Student: The target is the human adapter protein SH3BGRL.

Target sequence: VIRVYIASSSGSTAIKKKQQDVLGFLEANKIGFEEKDIAANEENRKWMRENVPENSRPATGYPLPPQIFNESQYRGDYDAFFEARENNAVYAFLGLTAPPGSKEAEVQAKQQA

Starting antibody Fv: VH: EVQLVESGAEVKKPGSSVKVSCKASGGTFSSYAISWVRQAPGQGPEWMGGIIPILGIAKYAPKFQGRVTITADDFAGTVYMELSSLRSEDTAMYYCARGDYWGSAFDIWGKGTTVTVSS VL: QSVLTQPPSVSAAPGQKVTISCSGSSSNIGNNYVSWYQQLPGTAPKLLIYDNNKRPSGIPDRFSGSKSGTSATLGITGLQTGDEANYYCGTWDSSLSAGVVFGGGTKLTVL

Here is the predicted structure of the unmutated complex.
Amino acid sequence: VIRVYIASSSGSTAIKKKQQDVLGFLEANKIGFEEKDIAANEENRKWMRENVPENSRPATGYPLPPQIFNESQYRGDYDAFFEARENNAVYAFLGLTAPPGSKEAEVQAKQQA
Amino acid sequence: EVQLVESGAEVKKPGSSVKVSCKASGGTFSSYAISWVRQAPGQGPEWMGGIIPILGIAKYAPKFQGRVTITADDFAGTVYMELSSLRSEDTAMYYCARGDYWGSAFDIWGKGTTVTVSS
Amino acid sequence: QSVLTQPPSVSAAPGQKVTISCSGSSSNIGNNYVSWYQQLPGTAPKLLIYDNNKRPSGIPDRFSGSKSGTSATLGITGLQTGDEANYYCGTWDSSLSAGVVFGGGTKLTVL
């Protein structure tokens, strides 16, 4: 299952928009996911900090939401998601099989030629 | 290089409130939490609470819940701490410190500001 | 009393090694990252160790940290007179009164 770590009470418009972009994409494509709220849940904050790879975060800082996992496997942050979407590679980015007939499946078939 | 600067020293009467500011120079708070830590003479540090300015999330130590309010002004690069219902036991050095979310890795500390509560 | 327990003082001669312990519980040291701070007289605390055993840039490798179970240890080798200071451990406590907790401090004297 896809798990998206978010802050439900972010003071940043940019963070809110990024979170909505990720969640909205998953919803629109009927991809099953769980939201993990770091604003109200200290265990979610601790888990996110501990499980984002060390080279993907500041030495003494913290990773910013949204952060995207497939089960416990780190997939990336908003920028990685955005780049995957620009390249029609979101299902691969999420560790999922693209639906037959989708644009992503079509692009992958062409690249193999 | 980020430096943290607290507002100037304060002398207050019991029962009043104090509001101390913490301003970052040379950077932003956006990827970090800012905590307030106080230290009474001859004693160790005591965490009062903190805020993650970009997320707008504040957490307070239970001892101070109801008396302390921590807010942030992202555009000004400033965090505020207000402590109400002051008593003599609140006399201490007050530091702002930068760190991770709720963690204990405070890598940048202000020089501190003194709040003295006396009648 | 402090949630985290440190010895009140330790001493050693220049050039020697000293360790400073920090004892807690599963709700703090056991499940959370530990940091260590040096506080020289009249100054703000300074981060020495984060994430149990990592040094920030500028901290010499004669300072080390470790954690085992619900205890953490700061090690200082090659003691210098300038190391005379108070040392504090800190971590997150995830119990009912959740928040950052510090040890009561250890005064290091270099004889």

Tutor: Every structure we discuss, and every gain, loss or tie, is a computational estimate rather than a measurement.

Student: Numbering sequentially along each chain, what do VH Gly99Asp, Ala105Gly and Ile108Tyr do?

Tutor: They score about level with the start, which remains the incumbent. The starting antibody cannot be placed reliably on the target, and none of these new CDR-H3 residues makes a lasting contact.

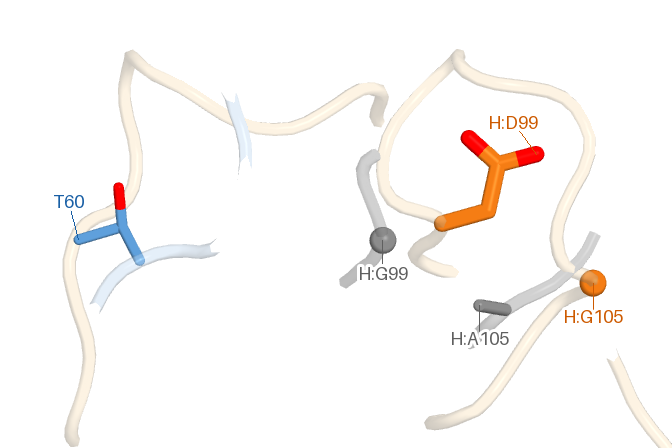
VH Gly99Asp and Ala105Gly near target Thr60, with old side chains gray, new ones orange and target residues blue. Each close-up shows one of several predicted models, with close polar atoms joined by dashes; the text goes by what most predictions agree on, which may be fewer bonds.

Student: What about VH Ser31Asn in CDR-H1 with VH Asp100Glu in CDR-H3?

Tutor: The prediction is essentially unchanged, so neither is kept. The placement stays uncertain, leaving no contacts to interpret.

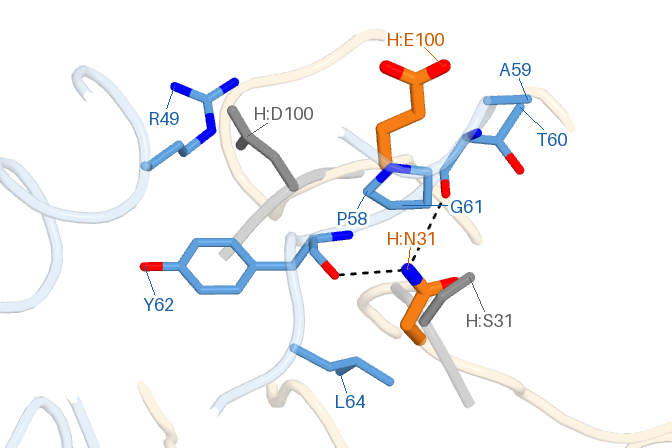
VH Ser31Asn and Asp100Glu with target Arg49, Pro58 through Tyr62, and Leu64.

Student: And VH Ser31Arg, Gly50Trp and Gly103Asp?

Tutor: This design comes out ahead in the prediction and becomes the incumbent. A defined pose emerges, in which VH Asp103 in CDR-H3 forms a salt bridge with Arg49 on a target helix, and VH Arg31 rests against target Leu64. VH Trp50 in CDR-H2 has no consistent contact. Pairing opposite charges plausibly helps, but the three mutations share the credit.

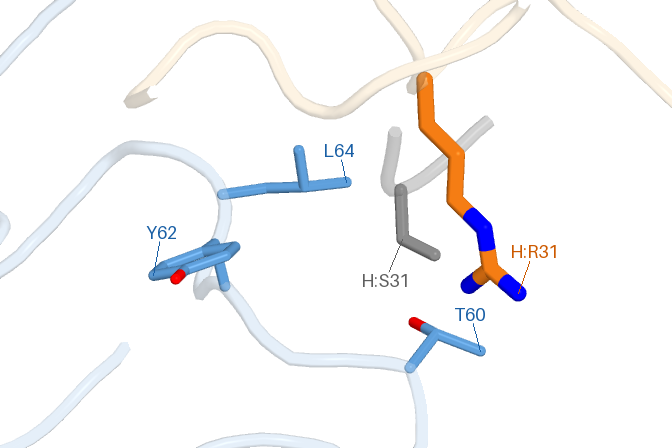
VH Ser31Arg beside target Thr60, Tyr62 and Leu64.

Student: How do VH Arg31Asn, Ile52Phe and Gly99Asp fare on that background?

Tutor: They score below the incumbent and are dropped. VH Asn31 adds hydrogen bonds to the target backbone at Thr60 and Tyr62, and VH Phe52 in CDR-H2 newly reaches target Tyr62 and Leu64. However, the pose shifts, separating VH Leu55 from target Ile38 and breaking the salt bridge between VL Asp51 and target Arg49. Such losses may outweigh the local gains.

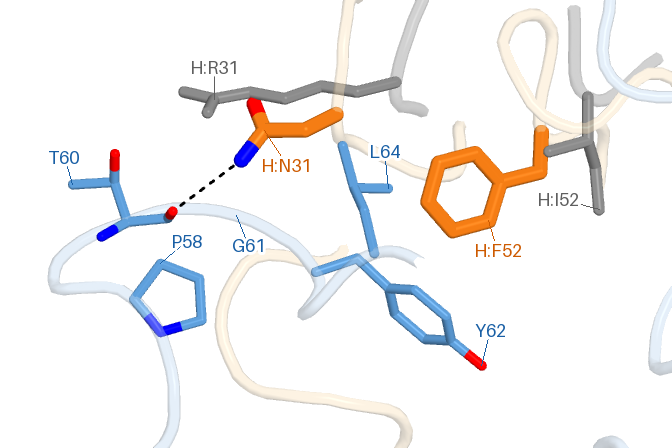
VH Arg31Asn and Ile52Phe with target Thr60, Gly61, Tyr62 and Leu64.

Student: Suppose VH Arg31Asn comes with VH Ile108Val instead?

Tutor: That round is roughly a tie, and the incumbent stays. VH Asn31 keeps the contact with target Leu64 and hydrogen-bonds to the Thr60 backbone, while VH Val108 does not engage the target. Other hydrogen bonds appear, but VH Tyr101 leaves target Arg45. Extra bonds do not guarantee a better prediction.

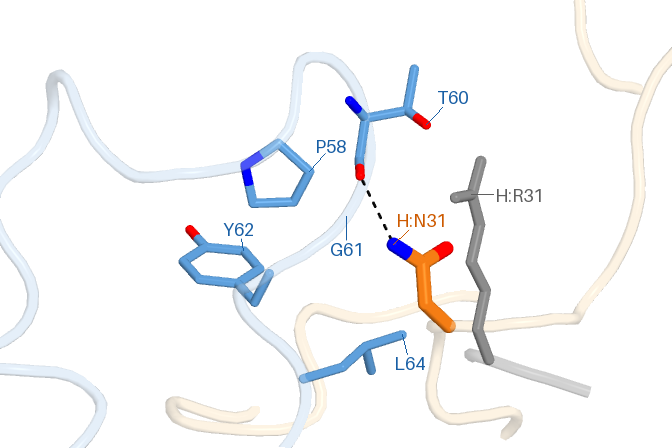
VH Arg31Asn alongside target Pro58, Thr60, Gly61, Tyr62 and Leu64.

Student: What happens with VH Asp100Glu, Ala105Gly and Phe106Met, plus VL Ser94Thr?

Tutor: The combination is computed to be favorable, and all four carry forward. VH Asp100 lies against target Tyr62, whereas VH Glu100 meets target Thr60 and Gly61 and hydrogen-bonds to the Gly61 backbone. Its extra methylene may supply the reach, though no variant isolates that effect. VH Tyr101 also moves from target Arg45 to Arg49. VH Gly105 and Met106 make no persistent contact, and VL Thr94 in CDR-L3 only grazes target Glu42.

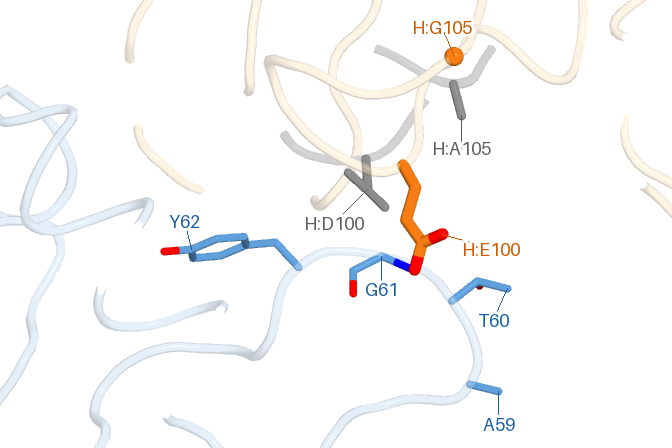
VH Asp100Glu and Ala105Gly near target Ala59 through Tyr62.

Student: What of VH Gly56Asp, Ile57Tyr and Trp102Tyr?

Tutor: They fall far behind in the prediction and are discarded. The pose is no longer reliable. In the incumbent, VH Trp102 spreads across target Arg45, Lys46, Arg49 and Tyr62, a surface that tyrosine's smaller ring may cover poorly. In CDR-H2, VH Gly56 skims the target loop from Ser9 to Gly11 and VH Ile57 touches target Ala39, so larger residues could cause crowding. Any of the three could be responsible.

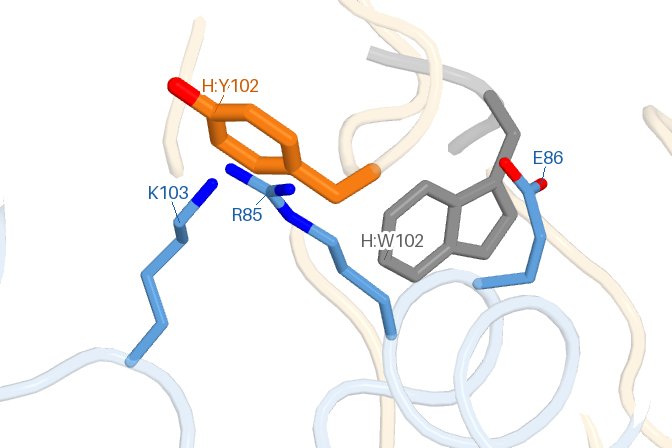
VH Trp102Tyr with target Arg85, Glu86 and Lys103, the old binder overlaid on the new pose.

Student: And VH Ile54Met, Leu55Trp, Glu100Met, Trp102Asp and Asp103Gln?

Tutor: These are expected to reduce affinity greatly, so the incumbent holds. Again there is no dependable pose. Before mutation, VH Ile54 and Leu55 nestle against target Ile15, Leu64 and Ile38, with their backbones bonding to target Ser10 and Ser9. This round reshapes that hydrophobic pair while removing CDR-H3's hydrogen-bonding glutamate, broad ring and salt bridge, so the blame cannot be apportioned.

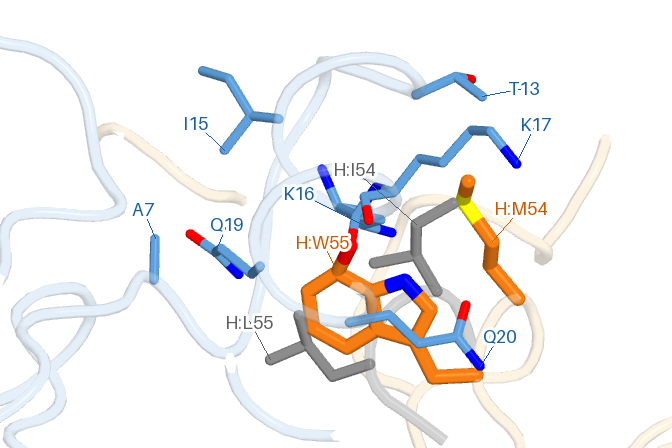
VH Leu55Trp and Ile54Met near target Ala7, Thr13, Ile15 and Lys16, the old binder overlaid on the new pose.

Student: How about VH Arg31Asn, Lys59Asn, Gly99Asp and Ile108Val, with VL Thr94Ser?

Tutor: That set is superior by the score and becomes the incumbent. VH Asn31 trades the arginine's packing against target Pro58 and Leu64 for side-chain hydrogen bonds to the Thr60 and Tyr62 backbone. The restored VL Ser94 hydrogen-bonds to target Glu42, and VH Leu55 gains contacts with target Ser10 and Pro65. The other three new residues have no regular target partner. A short amide seems suited to exposed loop backbone, but VH Asn31 also appears in tied and losing rounds, so the gain belongs to the combination.

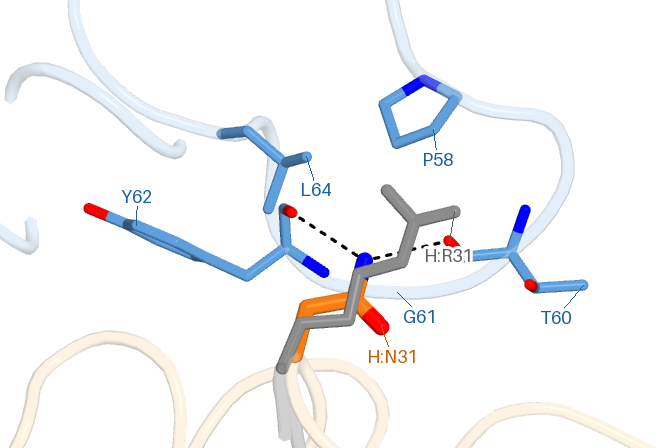
VH Arg31Asn facing target Pro58, Thr60, Gly61, Tyr62 and Leu64.

Student: What does VH Gly27Tyr do alone?

Tutor: It scores far below the incumbent and is rejected. This CDR-H1 glycine has no stable target contact, yet replacing it leaves the pose uncertain. Contacts do not explain that; perhaps the loop needs glycine's backbone freedom or lacks room for a ring.

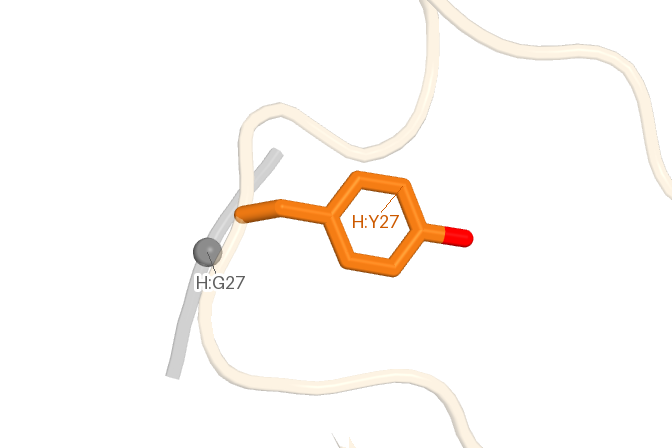
VH Gly27Tyr, with no target residue close enough to draw.

Student: And VL Asn32Gln, in CDR-L1?

Tutor: It is computed to be strongly unfavorable and is not kept. The asparagine brushes target Lys46, and the glutamine brushes both Lys46 and Glu42. Farther away, VH Asn31 loses contacts with target Thr60, Gly61 and Tyr62, although other contacts form. The longer side chain may disturb how the antibody sits, but its own contacts hardly explain so large a drop.

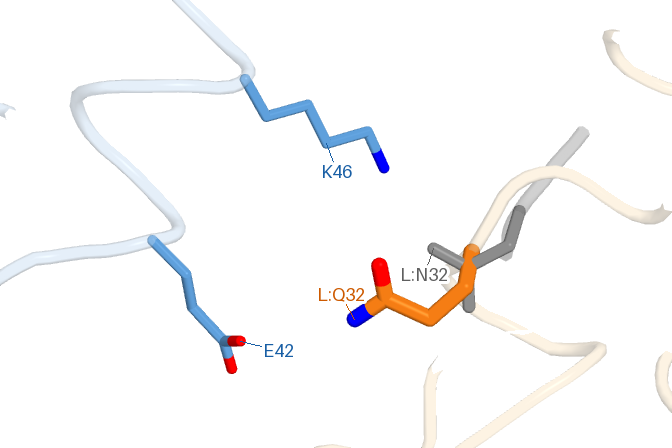
VL Asn32Gln beside target Glu42 and Lys46.

Student: What comes of VH Asn31Arg with VH Ile52Phe?

Tutor: The computed effect is about neutral, leaving the incumbent in place. VH Arg31 exchanges the hydrogen bonds to the target loop for packing against Leu64, VH Phe52 gains contact with target Tyr62, and VH Leu55 loses its backbone bond to target Ser10. These changes may roughly cancel.

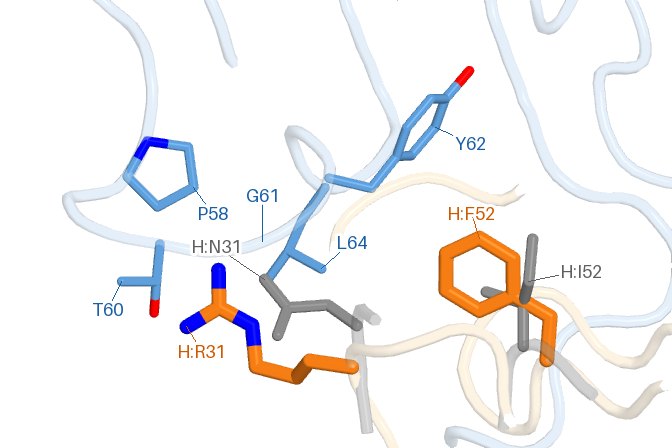
VH Asn31Arg and Ile52Phe with target Thr60, Gly61, Tyr62 and Leu64.

Student: How does VL Ser35Tyr compare?

Tutor: It is inferior by the score, so serine stays. Neither residue at this CDR-L1 position holds on to the target, but VH Leu55 loses target Ser10 and Tyr62, and VH Trp102 loses target Lys46. The added bulk may act indirectly by displacing the binding loops.

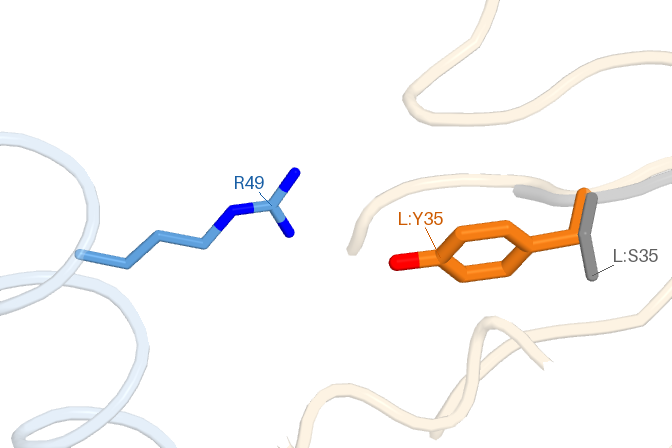
VL Ser35Tyr near target Arg49, the old binder overlaid on the new pose.

Student: And VH Asp103Tyr?

Tutor: It comes out far behind in the prediction, and aspartate is retained. Tyrosine lies against target Arg45 and hydrogen-bonds to it, but this position's salt bridge with Arg49 disappears and other contacts rearrange. As a lone mutation, it suggests that a compact negative side chain matters here.

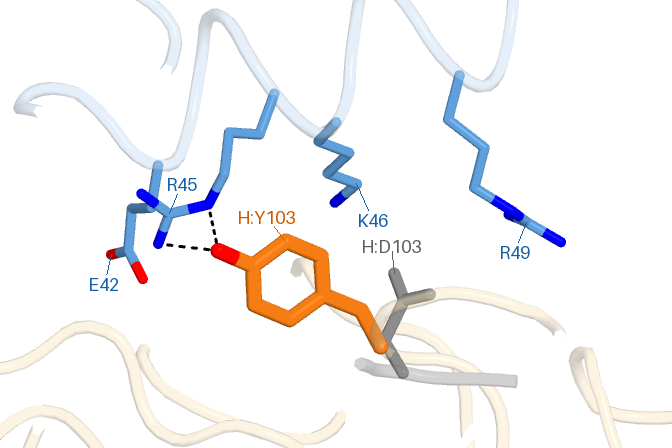
VH Asp103Tyr among target Glu42, Arg45, Lys46 and Arg49.

Student: Which design is best overall?

Tutor: The incumbent from round nine, which scores far above the start and has an interface predicted with moderate confidence. It carries VH Ser31Asn, Gly50Trp, Lys59Asn, Gly99Asp, Asp100Glu, Gly103Asp, Ala105Gly, Phe106Met and Ile108Val, with VL back at its starting sequence.

Final design: VH: EVQLVESGAEVKKPGSSVKVSCKASGGTFSNYAISWVRQAPGQGPEWMGWIIPILGIANYAPKFQGRVTITADDFAGTVYMELSSLRSEDTAMYYCARDEYWDSGMDVWGKGTTVTVSS VL: QSVLTQPPSVSAAPGQKVTISCSGSSSNIGNNYVSWYQQLPGTAPKLLIYDNNKRPSGIPDRFSGSKSGTSATLGITGLQTGDEANYYCGTWDSSLSAGVVFGGGTKLTVL

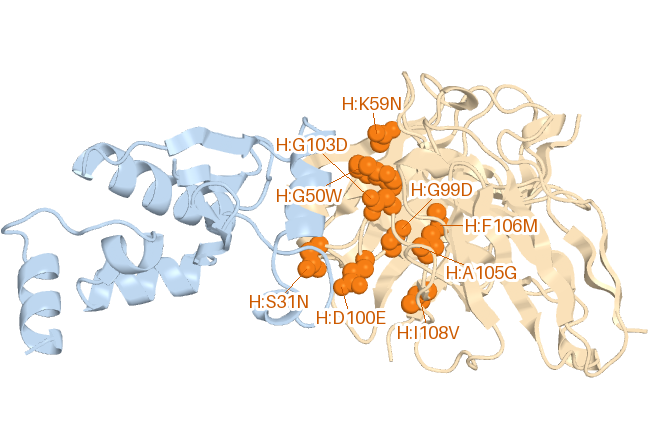
The whole final complex, with the target pale blue, the binder pale orange and side chains that differ from the start as orange spheres.

Student: So what does this target want from a binder?

Tutor: Along the target helix, the predictions favor acidic residues at VH 103 and VL 51 to pair with Arg49, surrounded by the aromatic VH Tyr101, VH Trp102 and VL Tyr33. VL Trp92 and Ser94 offer hydrogen bonds to target Glu42. At the target loop from Thr60 to Tyr62, the favored design uses polar groups that reach the backbone, VH Asn31 and Glu100, although arginine at VH 31 can score similarly. In CDR-H2, it keeps aliphatic side chains at VH 54, 55 and 57 against target Ile15, Ile38 and Ala39.

The predictions argue against trading VH Asp103 for an aromatic residue, or replacing VH Trp102 together with those CDR-H2 residues. They also favor leaving VH Gly27, VL Asn32 and VL Ser35 small: each has little or no target contact, yet the larger residue tried at each is computed to be unfavorable.